How does a binder grip a mostly helical surface where greasy side chains lie among charged ones? It has to cover leucines and aromatic rings while offering suitable partners to the acids beside them. That was the problem posed by a DUF3263 domain-containing protein from an unclassified Rhodococcus, and the binder was a nanobody.

The target sequence: MRTTPHSRETFDLVNFAAKWHPYGGASAEEIMVTFGLTPELYELRLGHALDFYRSEQLHLSQELHRNMRSFCWKRVERRERGCTRTATP

The starting nanobody: QVQLVETGGGLVQAGGSLRLSCAASGSTLSAGVMGWFRQAPGKEREFVATISWFEDFTYYADSVKGRFTISRDNGKNMVYLQMHSLKPEDTAIYYCAAGLRLYATEASAWRYWGQGTQVTVSS

This is the structural model for those sequences.
Amino acid sequence: MRTTPHSRETFDLVNFAAKWHPYGGASAEEIMVTFGLTPELYELRLGHALDFYRSEQLHLSQELHRNMRSFCWKRVERRERGCTRTATP
Amino acid sequence: QVQLVETGGGLVQAGGSLRLSCAASGSTLSAGVMGWFRQAPGKEREFVATISWFEDFTYYADSVKGRFTISRDNGKNMVYLQMHSLKPEDTAIYYCAAGLRLYATEASAWRYWGQGTQVTVSS
Repeated sequence: MRTTPHSRETFDLVNFAAKWHPYGGASAEEIMVTFGLTPELYELRLGHALDFYRSEQLHLSQELHRNMRSFCWKRVERRERGCTRTATP
Repeated sequence: QVQLVETGGGLVQAGGSLRLSCAASGSTLSAGVMGWFRQAPGKEREFVATISWFEDFTYYADSVKGRFTISRDNGKNMVYLQMHSLKPEDTAIYYCAAGLRLYATEASAWRYWGQGTQVTVSS
């Protein structure tokens, strides 16, 4: 099976997220230093990978995969809600 | 602040083909996924296909799988829907949409919408 550069970076995102998950997720600084991504873009790319790939493909237990997916999309949803609801000063 | 404009709709004979285009402008990075929905008269908007901006991740409604292909060109901020083997039941207004999740099949989960383009498949 041939992998693309995006596929390798995507699995790196998942491995990184798994490493930091027990500590409540990686900080914005750690994400930027490691990948050069904003938290918004990091979480969207991570979320897509967690949605698309099976646990076995990501080398995650089913429980960890489910928890990481839930955590990721919960943060994305809160960010979107905060932008639209609390954007007025 | 994403603006979406669909083109390419029209009248086509059953069995025919048609290619829809969606031009996206504004902050497309706030939309991680692009999609196509359709709405037939008297029905609610139904999911057709989605594609990620980040990977070649696609998802299709069972009713169009094998006949329709969604694709994108990030350099042009374009999304396409190539339709083959068209049937009269494909007749609908087709909407381009922008959202966050690949598998979000409910229209209510999508924030940005185009004005739609009419596709009519005659028998």

All structures and effects on binding here came from computation, with no experiment behind them. Numbering runs sequentially along each chain, without an antibody scheme.

At the start, the nanobody's Val33 in CDR1 and Ser52, Phe54 and Phe57 in CDR2 surrounded the target's His48. From CDR3, Arg101 and Arg111 formed salt bridges with the target's Asp51 and Glu80, respectively. Each candidate added mutations to the working design, the best so far, and was compared with it.

Predicted binding after Thr28Ile/Leu100Lys was stronger. In CDR3, Leu100 had rested against the target's Glu80 and made a backbone hydrogen bond to His48. Lysine kept both, reached the target's Leu44 and Val76, and added a salt bridge to Glu80. Its greasy stem and charged tip probably suited this mixed patch, though Ile28, without a steady contact, could also have contributed. Both mutations were kept.

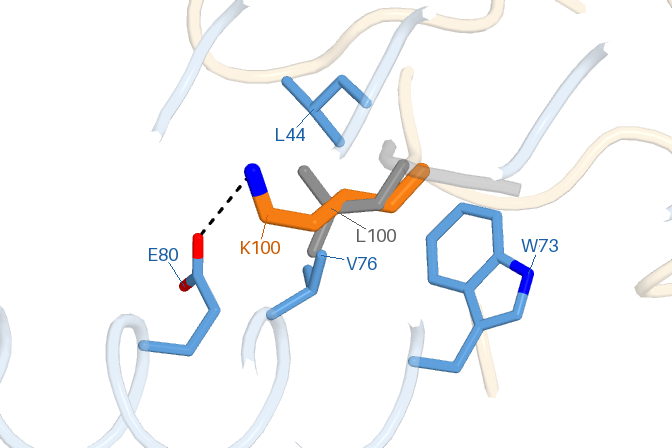
Leu100Lys with the target's Leu44, Trp73, Val76 and Glu80, showing the old side chain in gray, the new in orange and target residues in blue. Throughout, dashed lines are the polar contacts of just the one model drawn; a bond that most other predictions lack is treated as absent in the text.

For Ser30Asp/Ala31Arg, the computed verdict was a gain. Both CDR1 positions had only grazed the target's Leu44. Asp30 still did, while Arg31 formed a salt bridge with the target's Glu80, a plausible source of the improvement. The pair joined the working design.

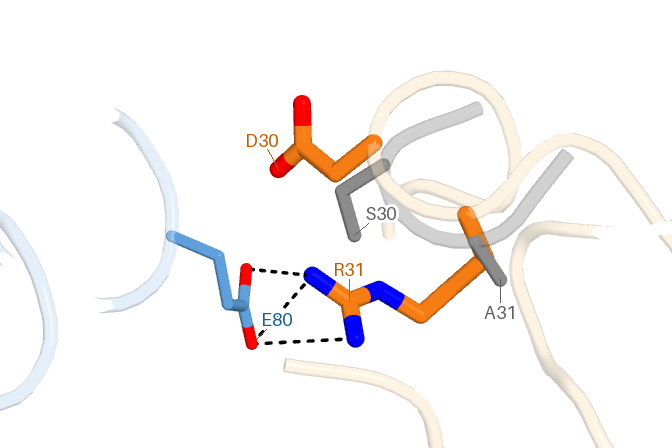
Ser30Asp and Ala31Arg with the target's Glu80.

With Leu29Ser/Ala107Pro, the modelled hold was essentially unchanged. Serine in CDR1 brushed the target's Leu41 and Leu44 as leucine had, and position 107 in CDR3 had no steady contact either way. Neither mutation was retained.

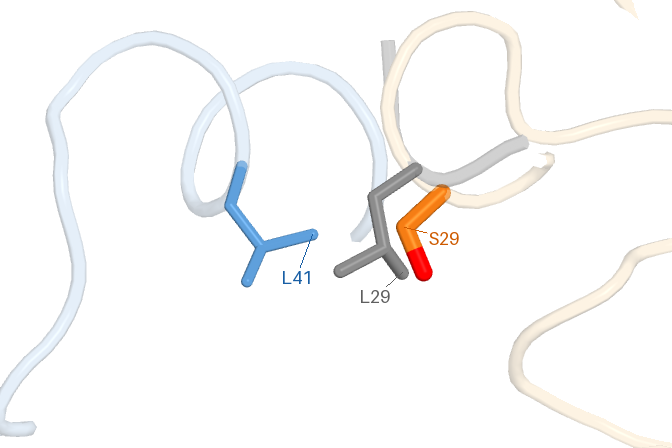
Leu29Ser with the target's Leu41.

The predicted call on Gly32Arg/Phe54Leu was greatly reduced binding. No reliable complex emerged. Phe54 had lain across the target's Leu41, Leu44, Arg45 and His48, which leucine may have been too small to cover. Arginine might also have crowded the spot where Gly32 skimmed His48.

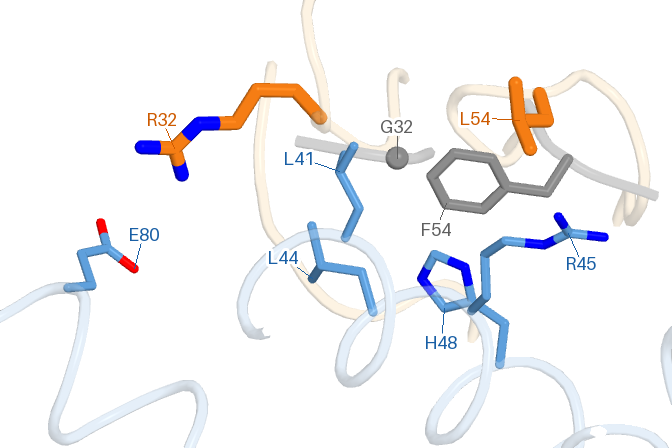
Gly32Arg and Phe54Leu with the target's Leu41, Leu44, Arg45, His48 and Glu80.

Leu29Glu/Tyr103Arg left predicted affinity about level. Glu29 stayed at the fringe, while in CDR3 Arg103 traded tyrosine's packing against the target's Asp51 for a hydrogen bond to its backbone. The binder's Arg31 bridge and Lys100's contact with the target's Val76 vanished at little net cost. The working design stood.

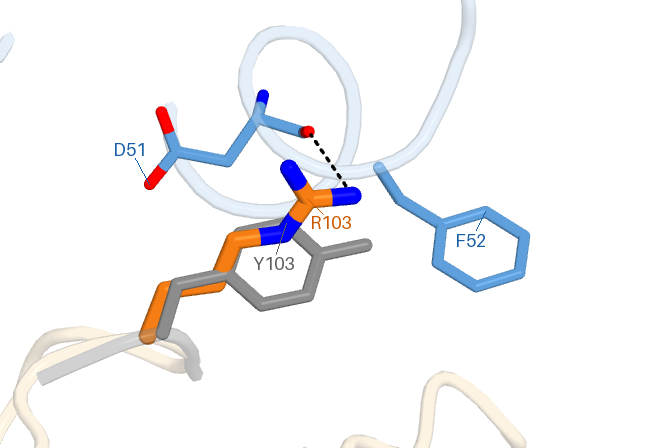
Tyr103Arg with the target's Asp51 and Phe52.

Grafting on Phe57Trp/Tyr103Phe loosened the predicted grip. Trp57 kept phenylalanine's contacts with the target's His48, Ala49, Phe52 and Tyr53 and added Thr10. Phe103 lost its hydroxyl but stayed against the target's Asp51 and reached Phe52, as did the binder's Leu102. These broader contacts did not explain the decline.

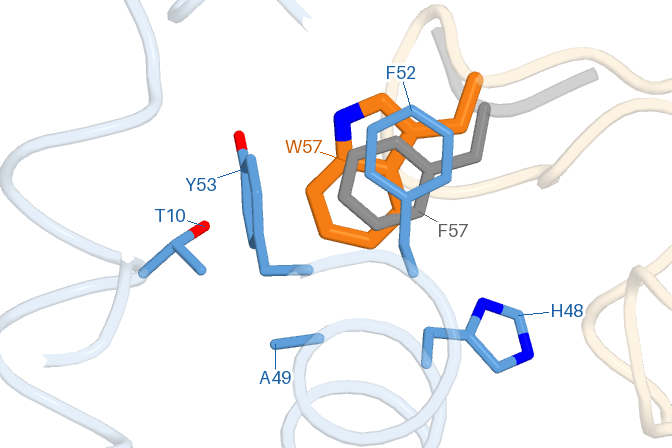
Phe57Trp with the target's Thr10, His48, Ala49, Phe52 and Tyr53.

Binding after Arg31Lys/Leu102Gly was predicted to be much weaker. Lys31 kept the charge but lost the bridge to the target's Glu80, and Gly102 gave up a light touch on the target's Phe52. The binder shifted, breaking Arg111's salt bridge too. Glycine may have made CDR3 too flexible, although neither mutation was tested alone.

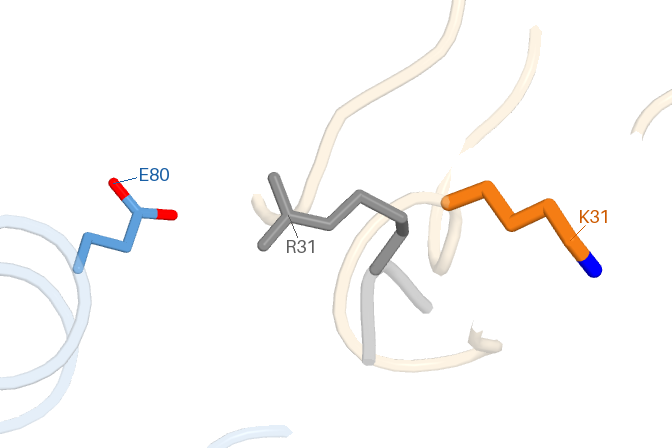
Arg31Lys with the target's Glu80.

The computed verdict on Ser52Gly/Arg101Ser was a heavy loss. The binding pose became uncertain. Glycine removed the hydroxyl that had bonded to the target's His48, while serine lacked the charge and reach with which Arg101 had paired with the target's Asp51 and leaned on Trp73. Either change could have been responsible.

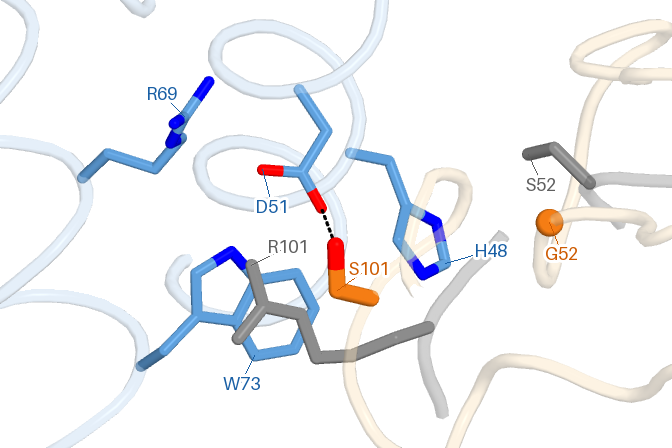
Ser52Gly and Arg101Ser with the target's His48, Asp51, Arg69 and Trp73.

With Gly32Leu/Lys100Asn, the modelled hold loosened sharply. Asn100 hydrogen-bonded to the target's Glu80 and kept the backbone bond to His48, but lost lysine's packing and salt bridge. Leu32 found no steady partner, and the binder's Ser52 let go of His48. A new bridge from the binder's Glu55 to the target's Arg45 evidently could not compensate.

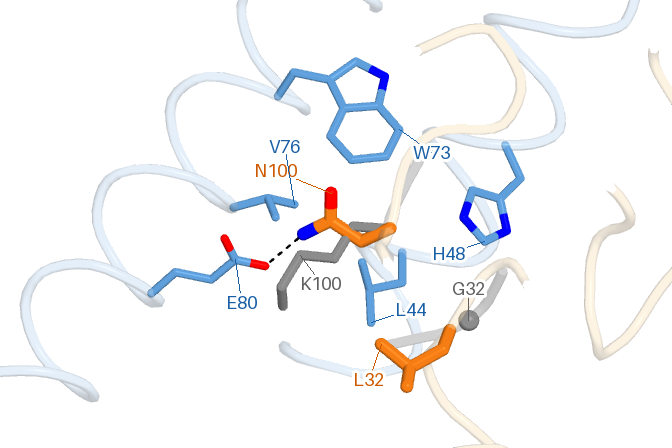
Gly32Leu and Lys100Asn with the target's Leu44, His48, Trp73, Val76 and Glu80.

The prediction for Leu29Glu/Arg31Met was little change in binding. Met31 gave up the bridge to the target's Glu80, while Glu29 settled against the target's Glu40 and Leu41, and the binder's Ile28 also met Leu41. The bridge thus looked replaceable, but the pair was not adopted.

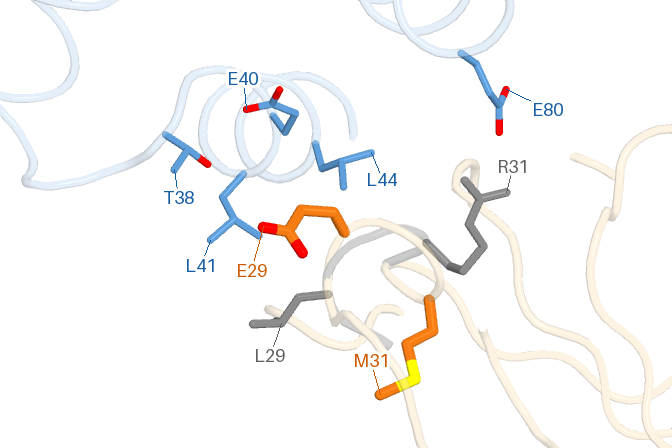
Leu29Glu and Arg31Met with the target's Thr38, Glu40, Leu41, Leu44 and Glu80.

Lys100Asn/Arg101Met brought a large loss in predicted affinity. The complex could not be modelled with confidence. Both CDR3 residues had paired with target acids, Glu80 and Asp51, and neutral replacements could make neither salt bridge. Methionine's length alone apparently could not rescue the pair.

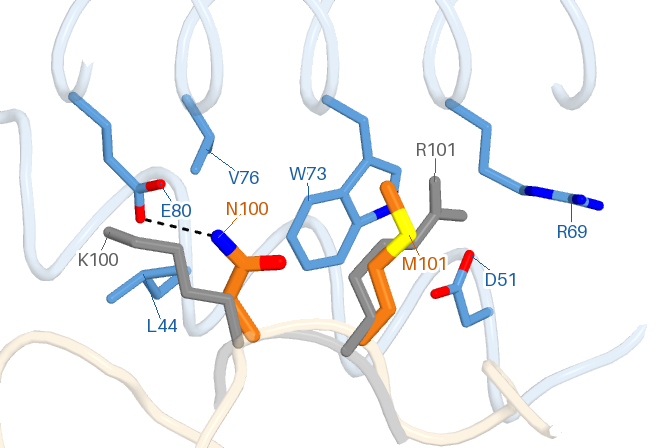
Lys100Asn and Arg101Met with the target's Leu44, Asp51, Arg69, Trp73, Val76 and Glu80.

Adding Phe54Ser/Arg111His greatly weakened the modelled grip. Ser54 lost all of the ring's packing, and the shorter, mostly neutral His111 no longer engaged the target's Glu80. Hydrogen bonds from the binder's Ser52 and Glu55 to the target's His48 and Thr10 also went, suggesting that the ring had helped seat CDR2.

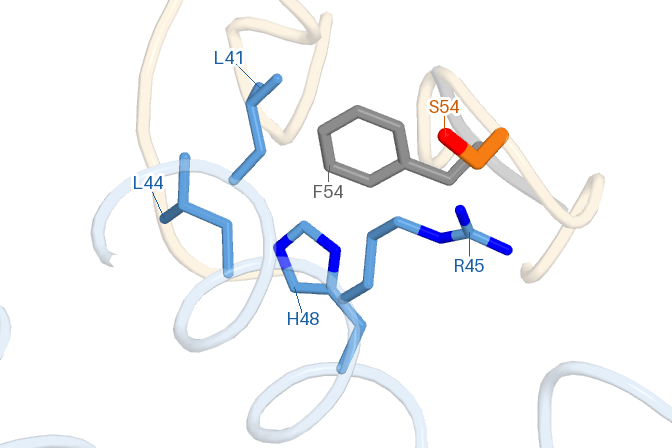
Phe54Ser with the target's Leu41, Leu44, Arg45 and His48.

Predicted binding after Leu29Tyr/Phe57Lys was far weaker. Tyr29 remained peripheral, but Lys57 held only the target's Phe52, abandoning His48, Ala49 and Tyr53. The binder moved, and its Val33 left His48. A flexible, charged chain was probably a poor substitute for a flat ring among these aromatics.

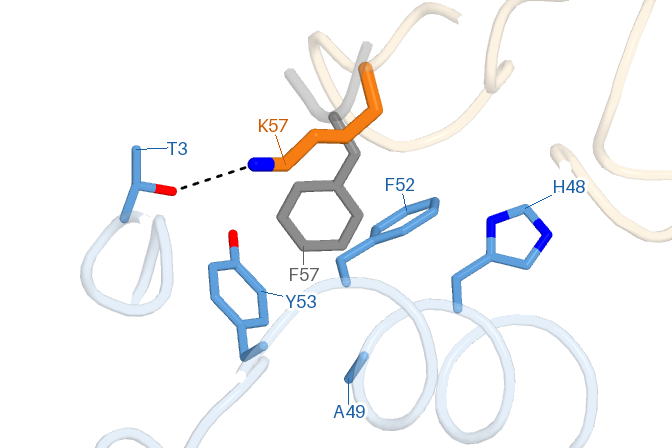
Phe57Lys with the target's Thr3, His48, Ala49, Phe52 and Tyr53.

For Arg31Tyr/Phe54Ser/Tyr103Ala, the computed verdict was a steep loss. Tyr31 lost the bridge to the target's Glu80, Ala103 left Asp51, and Ser54 merely skimmed the target's His6 and Arg45. The same CDR2 hydrogen bonds disappeared as with the earlier Phe54Ser, again implicating the missing ring.

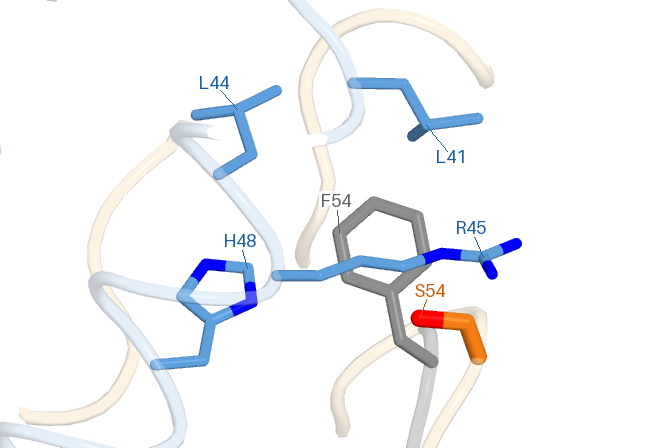
Phe54Ser with the target's Leu41, Leu44, Arg45 and His48.

With Asp30Thr/Leu102Phe, the predicted hold slackened considerably. Thr30 now rested on the target's Glu40, and Phe102 pressed against the target's Phe52, which leucine had only grazed. However, the binder's Phe54 lost His48. New contacts at the edges may have disturbed the centre, though that was a thin explanation for so large a drop.

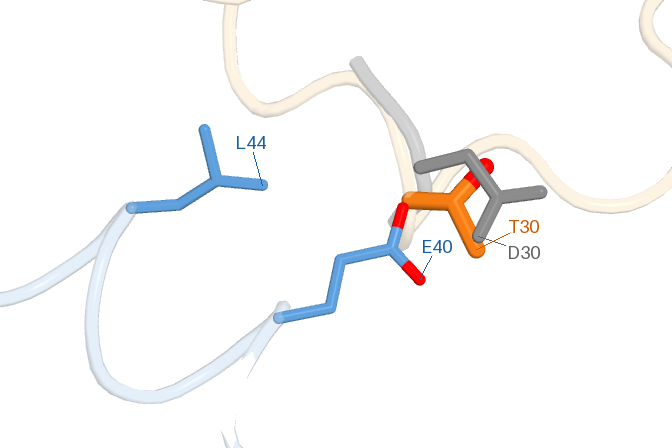
Asp30Thr with the target's Glu40 and Leu44.

The computed call on Leu29Ser/Met34Ile/Ala109Gln was enhanced binding. Ser29 stayed marginal, and neither position 34 in CDR1 nor 109 in CDR3 made steady contact before or after. The binder's Ile28 gained the target's Leu41, yet Arg31 and Lys100 lost their bridges to Glu80, and Lys100 left Val76. The contacts did not explain the gain. Leu29Ser had been neutral alongside Ala107Pro, so Ile34 or Gln109 may have helped by shaping the loops. All three were carried forward.

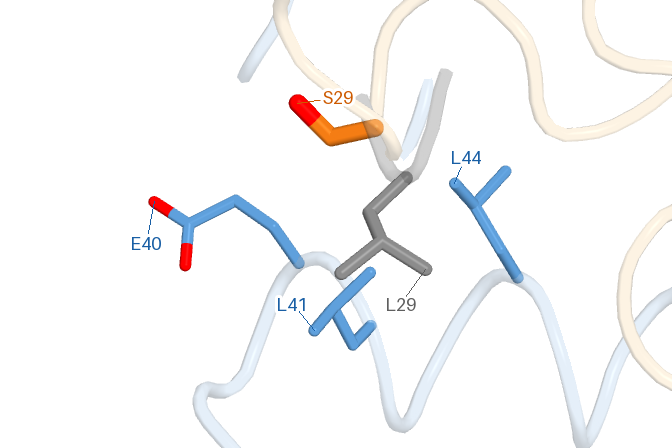
Leu29Ser with the target's Glu40, Leu41 and Leu44.

Ser29Thr/Lys100Ser produced a large fall in predicted affinity. Thr29 drew away from the target, and the binder's Ile28 lost Leu41. Like asparagine earlier, Ser100 hydrogen-bonded to the target's His48 and Glu80 but lost the packing against Leu44 and Glu80. Since lysine's salt bridge had already gone, its long stem seemed the likelier loss.

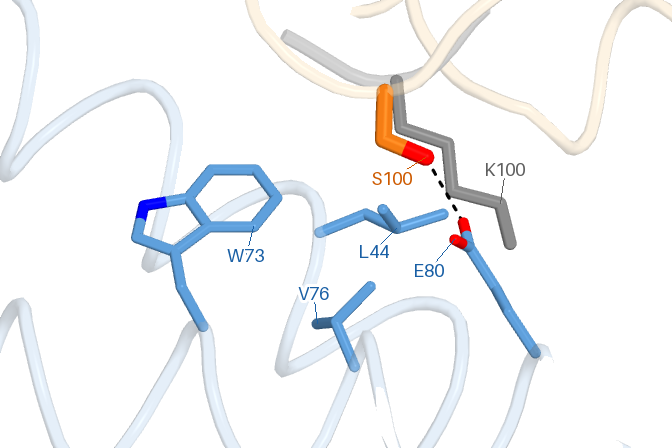
Lys100Ser with the target's Leu44, Trp73, Val76 and Glu80.

Introducing Phe54Gln/Glu55Ser/Arg111Thr badly loosened the predicted grip. Gln54 kept the target's Leu41 and Arg45 but missed Leu44 and His48. Ser55 lost glutamate's contacts with the target's His6 and Thr10, and Thr111 could not bridge to Glu80. The binder's Asp30 also ended up near Glu80, probably adding repulsion.

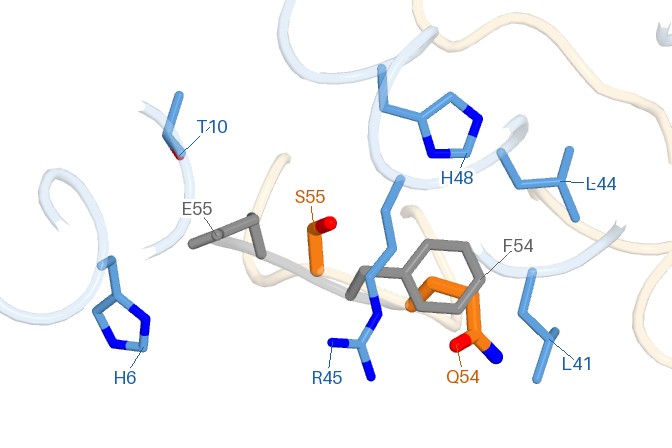
Phe54Gln and Glu55Ser with the target's His6, Thr10, Leu41, Leu44, Arg45 and His48.

The best design overall therefore carried Thr28Ile/Leu29Ser/Ser30Asp/Ala31Arg/Met34Ile/Leu100Lys/Ala109Gln. It had a confidently modelled interface and was predicted to bind far better than the starting nanobody.

The final sequence: QVQLVETGGGLVQAGGSLRLSCAASGSISDRGVIGWFRQAPGKEREFVATISWFEDFTYYADSVKGRFTISRDNGKNMVYLQMHSLKPEDTAIYYCAAGKRLYATEASQWRYWGQGTQVTVSS

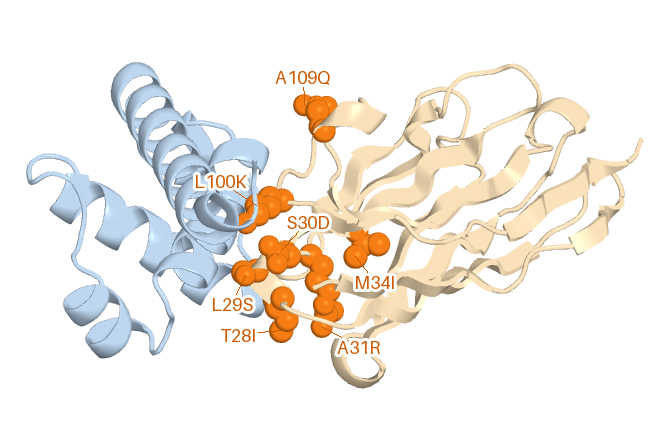
The final complex, with the target in pale blue, the binder in pale orange and side chains that differ from the start as orange spheres.

The predictions favored a binder that enclosed the target's His48, with Val33 against it and hydrogen bonds from Ser52 and the backbone at position 100. They favored phenylalanine at binder position 54, across the target's Leu41, Leu44 and Arg45, and at 57, against the target's Ala49, Phe52 and Tyr53. Binder position 100 did best with a long lysine lying along the target's Leu44 and Glu80. Arginines at 101 and 111 answered the target's Asp51 and Glu80, while the binder's Ile28, Glu55 and Tyr103 completed the rim. Positions 29 and 31 were more forgiving.

Because mutations came in groups, the warnings are inferences. The predictions disfavored replacing either CDR2 phenylalanine, putting short polar residues at 100, removing the charge at 101 or 111, adding bulk at Gly32 and swapping Leu102 for glycine or phenylalanine. Extra contacts at the edge were no guarantee of better predicted binding, and the designs that fared best kept the core around the target's His48 intact.